The target is an N-acetyltransferase from Micrococcaceae.

Target sequence: MSEDASTNVSMARRDDRKHYEGLVGVEPAVTITYLERPESVDFLHTETVEKFQGQGLATKLALFALADAVNRGKRIIPHCAFVADIVSSREEYEGKVDWPGTGA

Starting antibody Fv, numbered sequentially along each chain: VH: EVQLLESGGGLVQPGGSLRLSCAASGFTFSGHDLSWVRQAPGKGLELVSDIWKFGDIDATYYSDSVKDRFTISRDDSKNTLYLQMNSLRAEDTAVYYCTVNNVGSPEYWGQGTLVTVSS VL: DIQLTQSPSSLSASVGDRVTITCRASQSYPNDGDIVVHWYQQKPGKAPKLLIYRTTDLQSGVPSRFSGSGSGTDFTLTISSLQPEDFATYYCQHNGDLPATFGGGTKVEIK

The two are predicted to dock like this:
Amino acid sequence: MSEDASTNVSMARRDDRKHYEGLVGVEPAVTITYLERPESVDFLHTETVEKFQGQGLATKLALFALADAVNRGKRIIPHCAFVADIVSSREEYEGKVDWPGTGA
Amino acid sequence: EVQLLESGGGLVQPGGSLRLSCAASGFTFSGHDLSWVRQAPGKGLELVSDIWKFGDIDATYYSDSVKDRFTISRDDSKNTLYLQMNSLRAEDTAVYYCTVNNVGSPEYWGQGTLVTVSS
Amino acid sequence: DIQLTQSPSSLSASVGDRVTITCRASQSYPNDGDIVVHWYQQKPGKAPKLLIYRTTDLQSGVPSRFSGSGSGTDFTLTISSLQPEDFATYYCQHNGDLPATFGGGTKVEIK
Repeated sequence: MSEDASTNVSMARRDDRKHYEGLVGVEPAVTITYLERPESVDFLHTETVEKFQGQGLATKLALFALADAVNRGKRIIPHCAFVADIVSSREEYEGKVDWPGTGA
Repeated sequence: EVQLLESGGGLVQPGGSLRLSCAASGFTFSGHDLSWVRQAPGKGLELVSDIWKFGDIDATYYSDSVKDRFTISRDDSKNTLYLQMNSLRAEDTAVYYCTVNNVGSPEYWGQGTLVTVSS
Repeated sequence: DIQLTQSPSSLSASVGDRVTITCRASQSYPNDGDIVVHWYQQKPGKAPKLLIYRTTDLQSGVPSRFSGSGSGTDFTLTISSLQPEDFATYYCQHNGDLPATFGGGTKVEIK
């Protein structure tokens, strides 16, 4: 932990793969799959690689992805339970979320 | 050797402001989550705020007790973390620690800087 | 929020004793696997020091008498043979969901 840069975390949106991703060093660790629409982003699925689970990476990637979508002027459609839980618990997303099955 | 040094603590009246700084040497903040953790006298540890920066986007978290009063920021080119503390209250009295987090945990801690809020 | 409950809150023990400290999480993570906890030692007037990360992994430079175990929501820190320098307060911590939280601490006093 204390000795190398391979423990750095990087996060990015990959438009070519329709997901946000987090890497630990060079290793893929977490993804959030999305569908881009003119006025919204559908967040479809969150997955953390087993060895990287339980270390807050999915939460941090979700917050990164939500900030990116909001900064791009998009409404948020949270299909996956993980993203849904995060947006429902945070006031800054009130009024920016369209819940699946209520008006989609 | 990784070293973190907090500064900017002191005595302040309720309603006042302070800005804390944390300077790092021996490694680069870029690519790491950073936090402020505080400890009131005789009490346990409490997360104050987290900041992580990926690409051009900052993401932050604030505990409910400091939300809207404190602002975390970082300047990776200066290897420095900041905490702007406004509208200070007596319950904000604590030692404030800067932490550098590796995946999953605060790995490096500064020595702390004392903030005392008293009339 | 996930709360961590440590027990006991304090204990007194003799040099050479086996000491066990527990940390219980209020719930598991819904979508990010099992809880992992990290353990810290704090001596008076000093910053906390990481001992154990990811429940079981010993931090570099930490004596092998320290060990961590647990799964689900129940975790333990064990000191196999207490030494005079182990007189400190111990905290567990999780950061797999926001907010990251710490246990209330366990103060270990040498008789």

All structures and binding outcomes here come from computed predictions, and none has been measured.

Q: Heavy-chain Trp52, in CDR-H2, rests against Lys60 and Leu63 on a target helix. What does Trp52Glu do?

A: Predicted binding is weaker, and the variant cannot be placed reliably on the target. Glutamate could in principle pair with lysine, but it probably cannot replace a broad ring lying over nonpolar atoms.

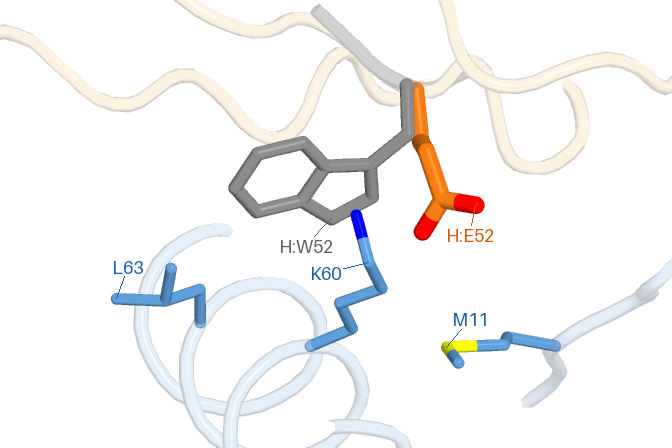
Heavy-chain Trp52Glu near target Met11, Lys60 and Leu63, with the old side chain gray, the new one orange and target residues blue. Only one of the repeated predictions is pictured each time, with dashes for its possible hydrogen bonds; the text goes by what most predictions agree on, which may be fewer bonds.

Q: Heavy-chain Ser105, in CDR-H3, has no consistent contact with the target. What about Ser105Ile?

A: Predicted affinity is higher, and this variant becomes the parent. Ile105 only grazes target Gln55, but the heavy-chain Val103 backbone gains a hydrogen bond to Gln55, and light-chain Arg54 gains one to the target's Gln53 backbone. Heavy-chain His32 reaches target Thr7, while Trp52 leaves Leu63. The benefit may be indirect, through the shape of the loop.

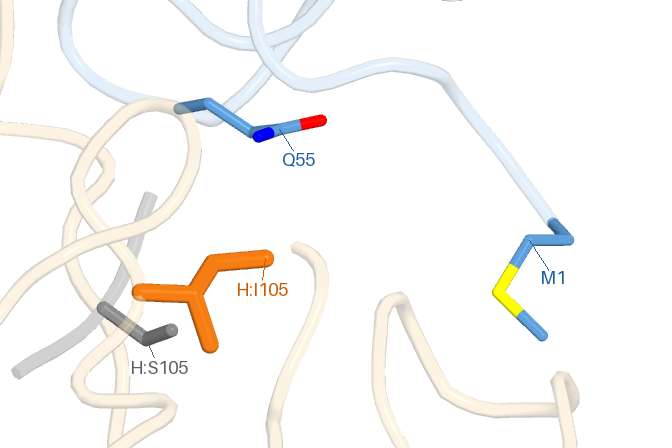
Heavy-chain Ser105Ile with target Met1 and Gln55.

Q: Heavy-chain Val103, also in CDR-H3, sits against target Val9, Val24 and Leu57, and its backbone hydrogen-bonds to Gln55. How does Val103Asn fare?

A: Predicted binding is much weaker, with no dependable pose. A polar amide among these greasy side chains would likely give up water without finding new partners.

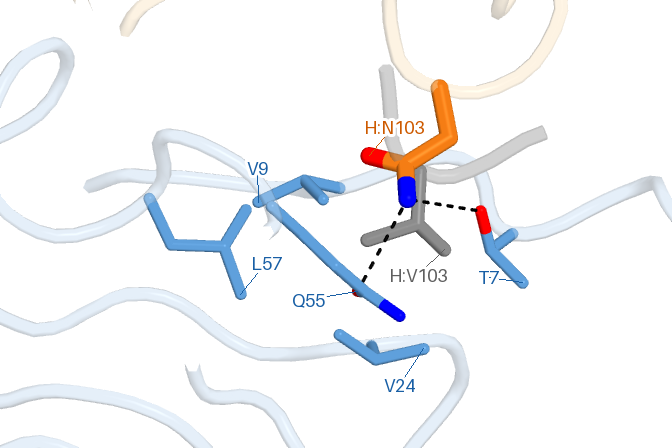
Heavy-chain Val103Asn among target Thr7, Val9, Val24, Gln55 and Leu57.

Q: Light-chain Gly96, in CDR-L3, brushes target Gly54, Gln55, Gly56 and Thr59. What follows from Gly96Thr?

A: Predicted affinity is about the same, and the parent stays. Thr96 touches target Gly54 and hydrogen-bonds to its backbone, and light-chain Tyr29 reaches target Phe82. Added contacts need not bring a net gain.

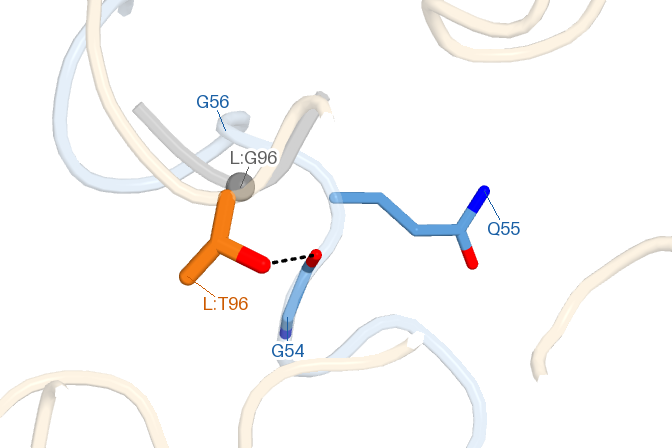
Light-chain Gly96Thr beside target Gly54, Gln55 and Gly56.

Q: Heavy-chain Ile105 just reaches target Gln55. What happens with its isomer, in Ile105Leu?

A: The variant has lower predicted affinity. Leu105 holds no stable contact, and the pose shifts. Heavy-chain Trp52 regains target Leu63, but Val103 loses its bond to Gln55, and light-chain Arg54 loses its bonds to the target backbone at Lys51 and Gln53. Since both serine and leucine trail isoleucine, branching close to the backbone may matter more than greasiness alone.

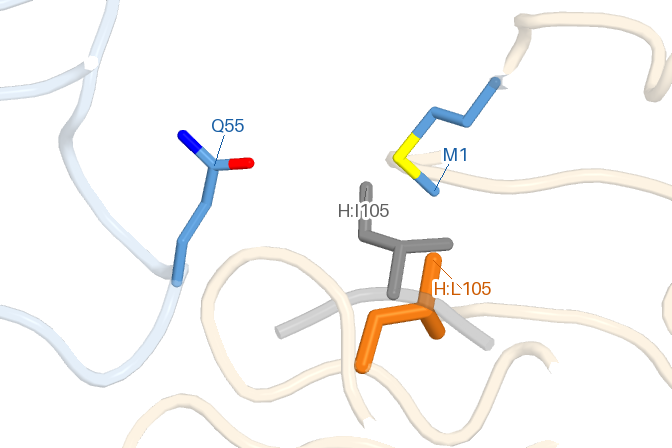
Heavy-chain Ile105Leu with target Met1 and Gln55.

Q: Light-chain Gly96 still lies lightly against target Gly54 to Gly56 and Thr59. What does Gly96Arg bring?

A: Predicted binding hardly changes, so the mutation is left behind. Arg96 leans on target Gly54, and heavy-chain His32 loses Thr7. With both threonine and arginine tolerated, this position seems to have room but little to offer.

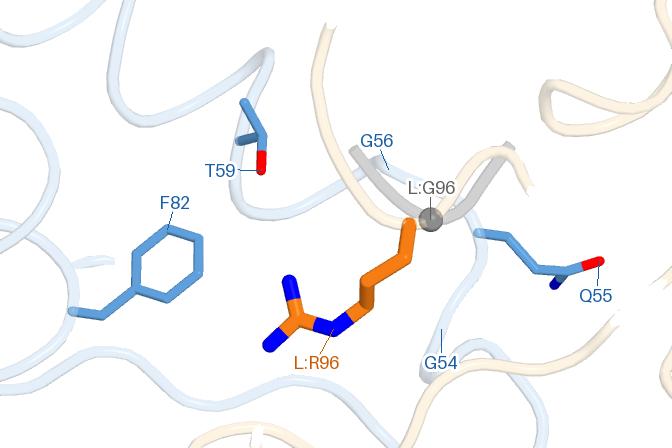
Light-chain Gly96Arg near target Gly54, Gln55, Gly56, Thr59 and Phe82.

Q: Light-chain Asp32, in CDR-L1, hydrogen-bonds to target Thr48 and pairs backbone to backbone with Gly54. What is the effect of Asp32Glu?

A: Predicted affinity stays level, and the parent is unchanged. Glu32 keeps no regular contact, and heavy-chain His32 again loses target Thr7. The Asp32 bonds apparently contribute little, perhaps because water can replace them.

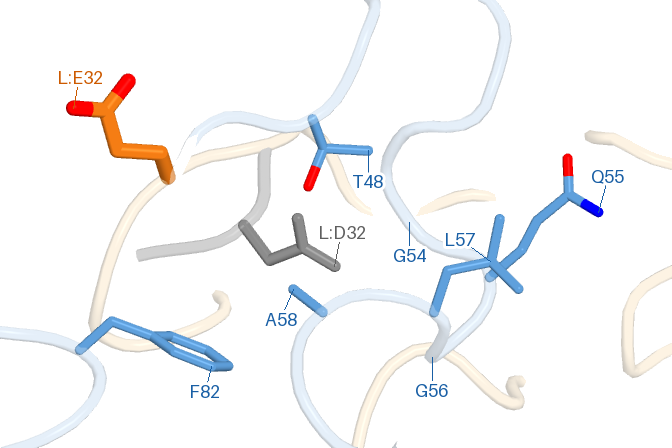
Light-chain Asp32Glu with target Thr48, Gly54 to Ala58, and Phe82.

Q: Light-chain Asp97, in CDR-L3, hydrogen-bonds to Thr59 on the target helix. How does Asp97Val compare?

A: It gives weaker predicted binding. Val97 makes no lasting contact, and light-chain Arg54 loses its bonds to the target's Lys51 and Gln53 backbone, although heavy-chain Trp52 regains Leu63. Valine's side chain cannot accept a hydrogen bond, and losing that tether may loosen the light chain's hold.

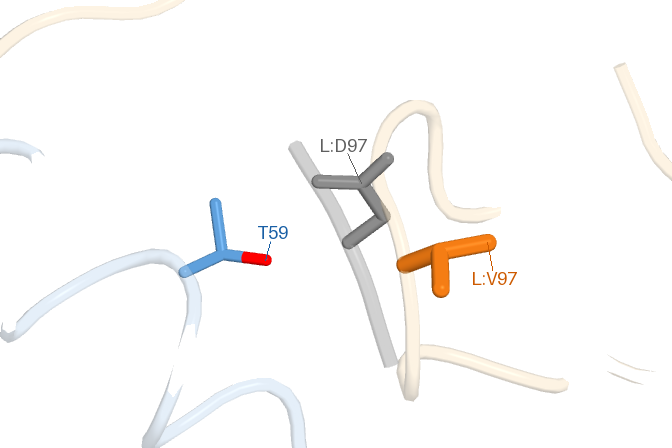
Light-chain Asp97Val beside target Thr59.

Q: Light-chain Gly33, in CDR-L1, makes only faint contact with target Gln53. What comes of Gly33Asp?

A: Predicted binding is stronger, and the mutation joins heavy-chain Ser105Ile in the parent. Asp33 nestles against target Thr48, Gln53 and Gly54, hydrogen-bonding to Thr48 and the Gly54 backbone. In the light chain, Asp32 gives up Thr48, the Asp34 backbone bonds to target Gln53, and Asn31 reaches Ala58; heavy-chain His32 loses Thr7. A short carboxylate seems well placed here to accept bonds from both a hydroxyl and an exposed backbone.

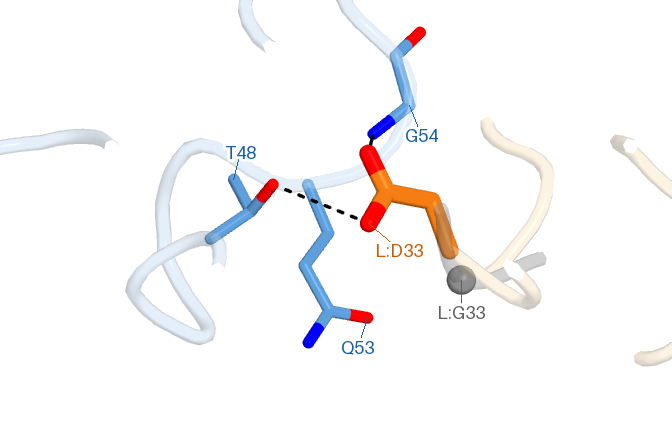
Light-chain Gly33Asp with target Thr48, Gln53 and Gly54.

Q: Heavy-chain Val103 now touches target Val9, Val24, Gln55 and Leu57. Where does Val103Ile lead?

A: There is no clear change in predicted affinity, and valine stays. Ile103 drops target Val9 but keeps the other three and the backbone bond to Gln55. Unlike asparagine, it preserves the branched, nonpolar character this site appears to need.

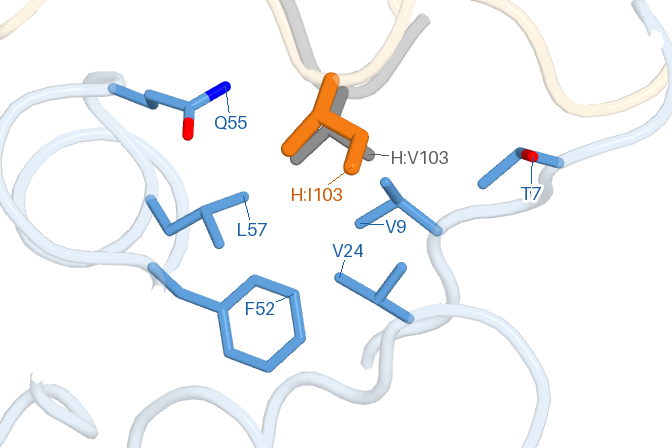
Heavy-chain Val103Ile among target Thr7, Val9, Val24, Phe52, Gln55 and Leu57.

Q: Heavy-chain Ser30, in CDR-H1, skims target Asn8. What about Ser30Leu?

A: Predicted binding is much as before, so the parent stands. Leu30 likewise only skims Asn8, while heavy-chain Phe54 loses target Leu63 and light-chain Asn31 loses Ala58. At this rim, leucine probably finds nothing to bury itself against.

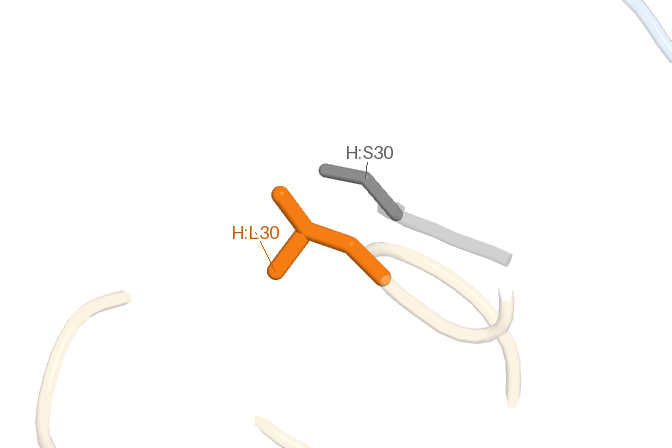
Heavy-chain Ser30Leu, with no target residue near enough to be drawn.

Q: In the current parent, heavy-chain Trp52 lies against target Lys60. What does the uncharged replacement Trp52Gln do?

A: Predicted affinity is far lower. Gln52 scarcely reaches Lys60 and Leu63. Heavy-chain Phe54 moves onto Lys60 and light-chain Asp34 onto target Gln53, but light-chain Asp33 loses its packing with Thr48 and its bond to Gly54, and Asn31 loses Ala58. Glutamate and glutamine both fall short, which points to the missing ring rather than to charge.

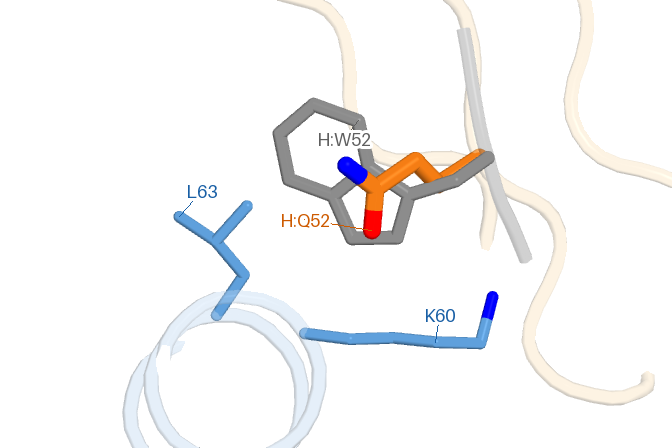
Heavy-chain Trp52Gln with target Lys60 and Leu63, the old binder superimposed on the new pose.

Q: Heavy-chain Lys53, in CDR-H2, has no persistent partner on the target. How does Lys53Asn turn out?

A: The variant shows stronger predicted binding and becomes the parent, keeping both earlier mutations. Asn53 has no persistent partner either. Heavy-chain Gly31, however, now pairs backbone to backbone with target Val9, His32 regains Thr7, and Phe54 trades Leu63 and Phe64 for Val9. Removing a long, charged side chain may let these loops settle against the target's strand.

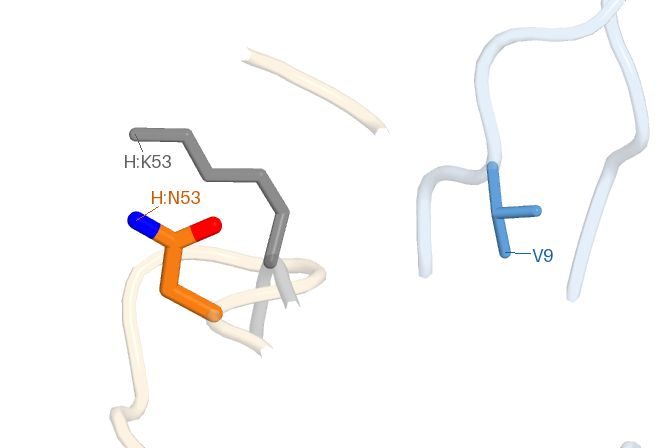
Heavy-chain Lys53Asn with target Val9.

Q: Heavy-chain Val103 remains against target Val9, Val24, Gln55 and Leu57, with its backbone bonded to Gln55. What is the result of Val103His?

A: Predicted binding becomes far weaker, and no trustworthy pose emerges. Histidine is both bulkier and more polar. Alongside asparagine and isoleucine, it suggests that this site prefers a compact hydrocarbon.

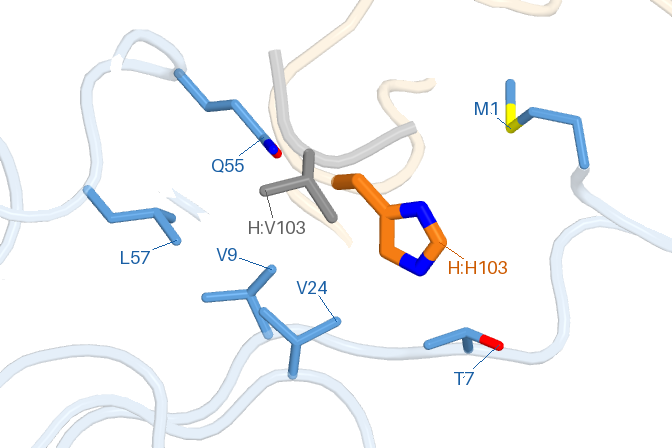
Heavy-chain Val103His among target Met1, Thr7, Val9, Val24, Gln55 and Leu57.

Q: Light-chain Asn95, in CDR-L3, touches target Gln55 and shares a backbone hydrogen bond with Gly56. What happens with Asn95Lys?

A: Much lower predicted affinity results. Lys95 keeps the backbone bond but loses Gln55. In the heavy chain, His32, Ile57 and Asn102 lose target Thr7, Ala67 and Met1 respectively, though Phe54 regains Phe64 and Asn102 bonds to Thr7. A long, charged side chain may fit poorly here and disturb the wider interface.

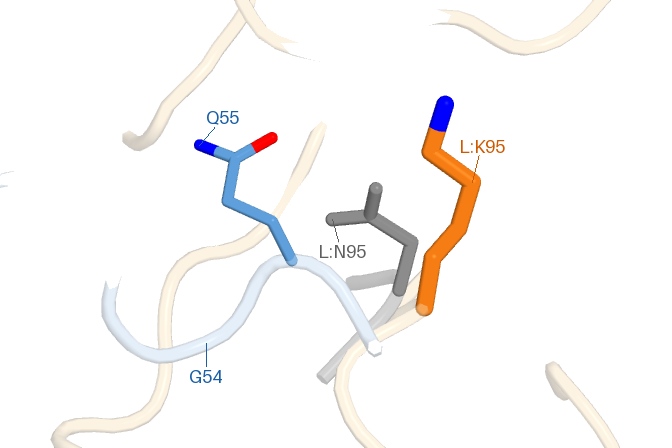
Light-chain Asn95Lys beside target Gly54 and Gln55.

Q: Light-chain Val36, in CDR-L1, sits against target Gly54. What does one more carbon do, in Val36Ile?

A: Predicted binding is much weaker. Ile36 touches both Gly54 and Gln55, but light-chain Asp33 loses its bond to target Thr48, and heavy-chain His32 and Asn102 lose their packing with Thr7. The fit is probably so close that extra bulk displaces the target loop.

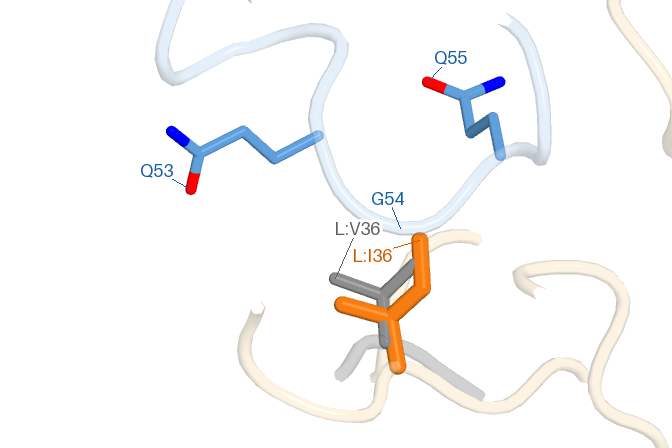
Light-chain Val36Ile against target Gln53, Gly54 and Gln55.

Q: Which design is best overall?

A: It carries heavy-chain Lys53Asn + Ser105Ile and light-chain Gly33Asp. Its predicted binding is far stronger than the starting design's, and its interface is modelled with confidence.

Final sequence: VH: EVQLLESGGGLVQPGGSLRLSCAASGFTFSGHDLSWVRQAPGKGLELVSDIWNFGDIDATYYSDSVKDRFTISRDDSKNTLYLQMNSLRAEDTAVYYCTVNNVGIPEYWGQGTLVTVSS VL: DIQLTQSPSSLSASVGDRVTITCRASQSYPNDDDIVVHWYQQKPGKAPKLLIYRTTDLQSGVPSRFSGSGSGTDFTLTISSLQPEDFATYYCQHNGDLPATFGGGTKVEIK

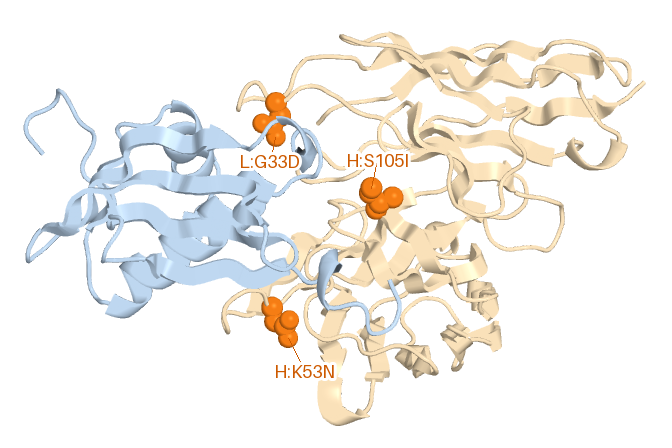
The whole final complex, with the target pale blue, the binder pale orange and side chains that differ from the start as orange spheres.

Q: What does this target want from a binder?

A: The predictions favor two nonpolar anchors from the heavy chain: valine or isoleucine at 103, facing target Val24 and Leu57, and tryptophan at 52, over Lys60 and Leu63. Heavy-chain Asp33 keeps a salt bridge to Lys60, though no variant tests it.

Around the target's Gln53 to Gly56 loop, they favor compact light-chain residues: Asp33 bonding to Thr48 and the Gly54 backbone, Val36 against Gly54, and Asn95 against Gln55, with Asp97 bonding to Thr59 nearby. Heavy-chain Ile105 and Asn53 appear to help indirectly, by positioning their neighbors.

The changes to avoid, by these predictions, are polar replacements at either anchor, leucine at heavy-chain 105, extra bulk at light-chain 36, lysine at light-chain 95 and a nonpolar residue at light-chain 97. Heavy-chain 30 and light-chain 32 and 96 tolerate the mutations tried but gain nothing from them.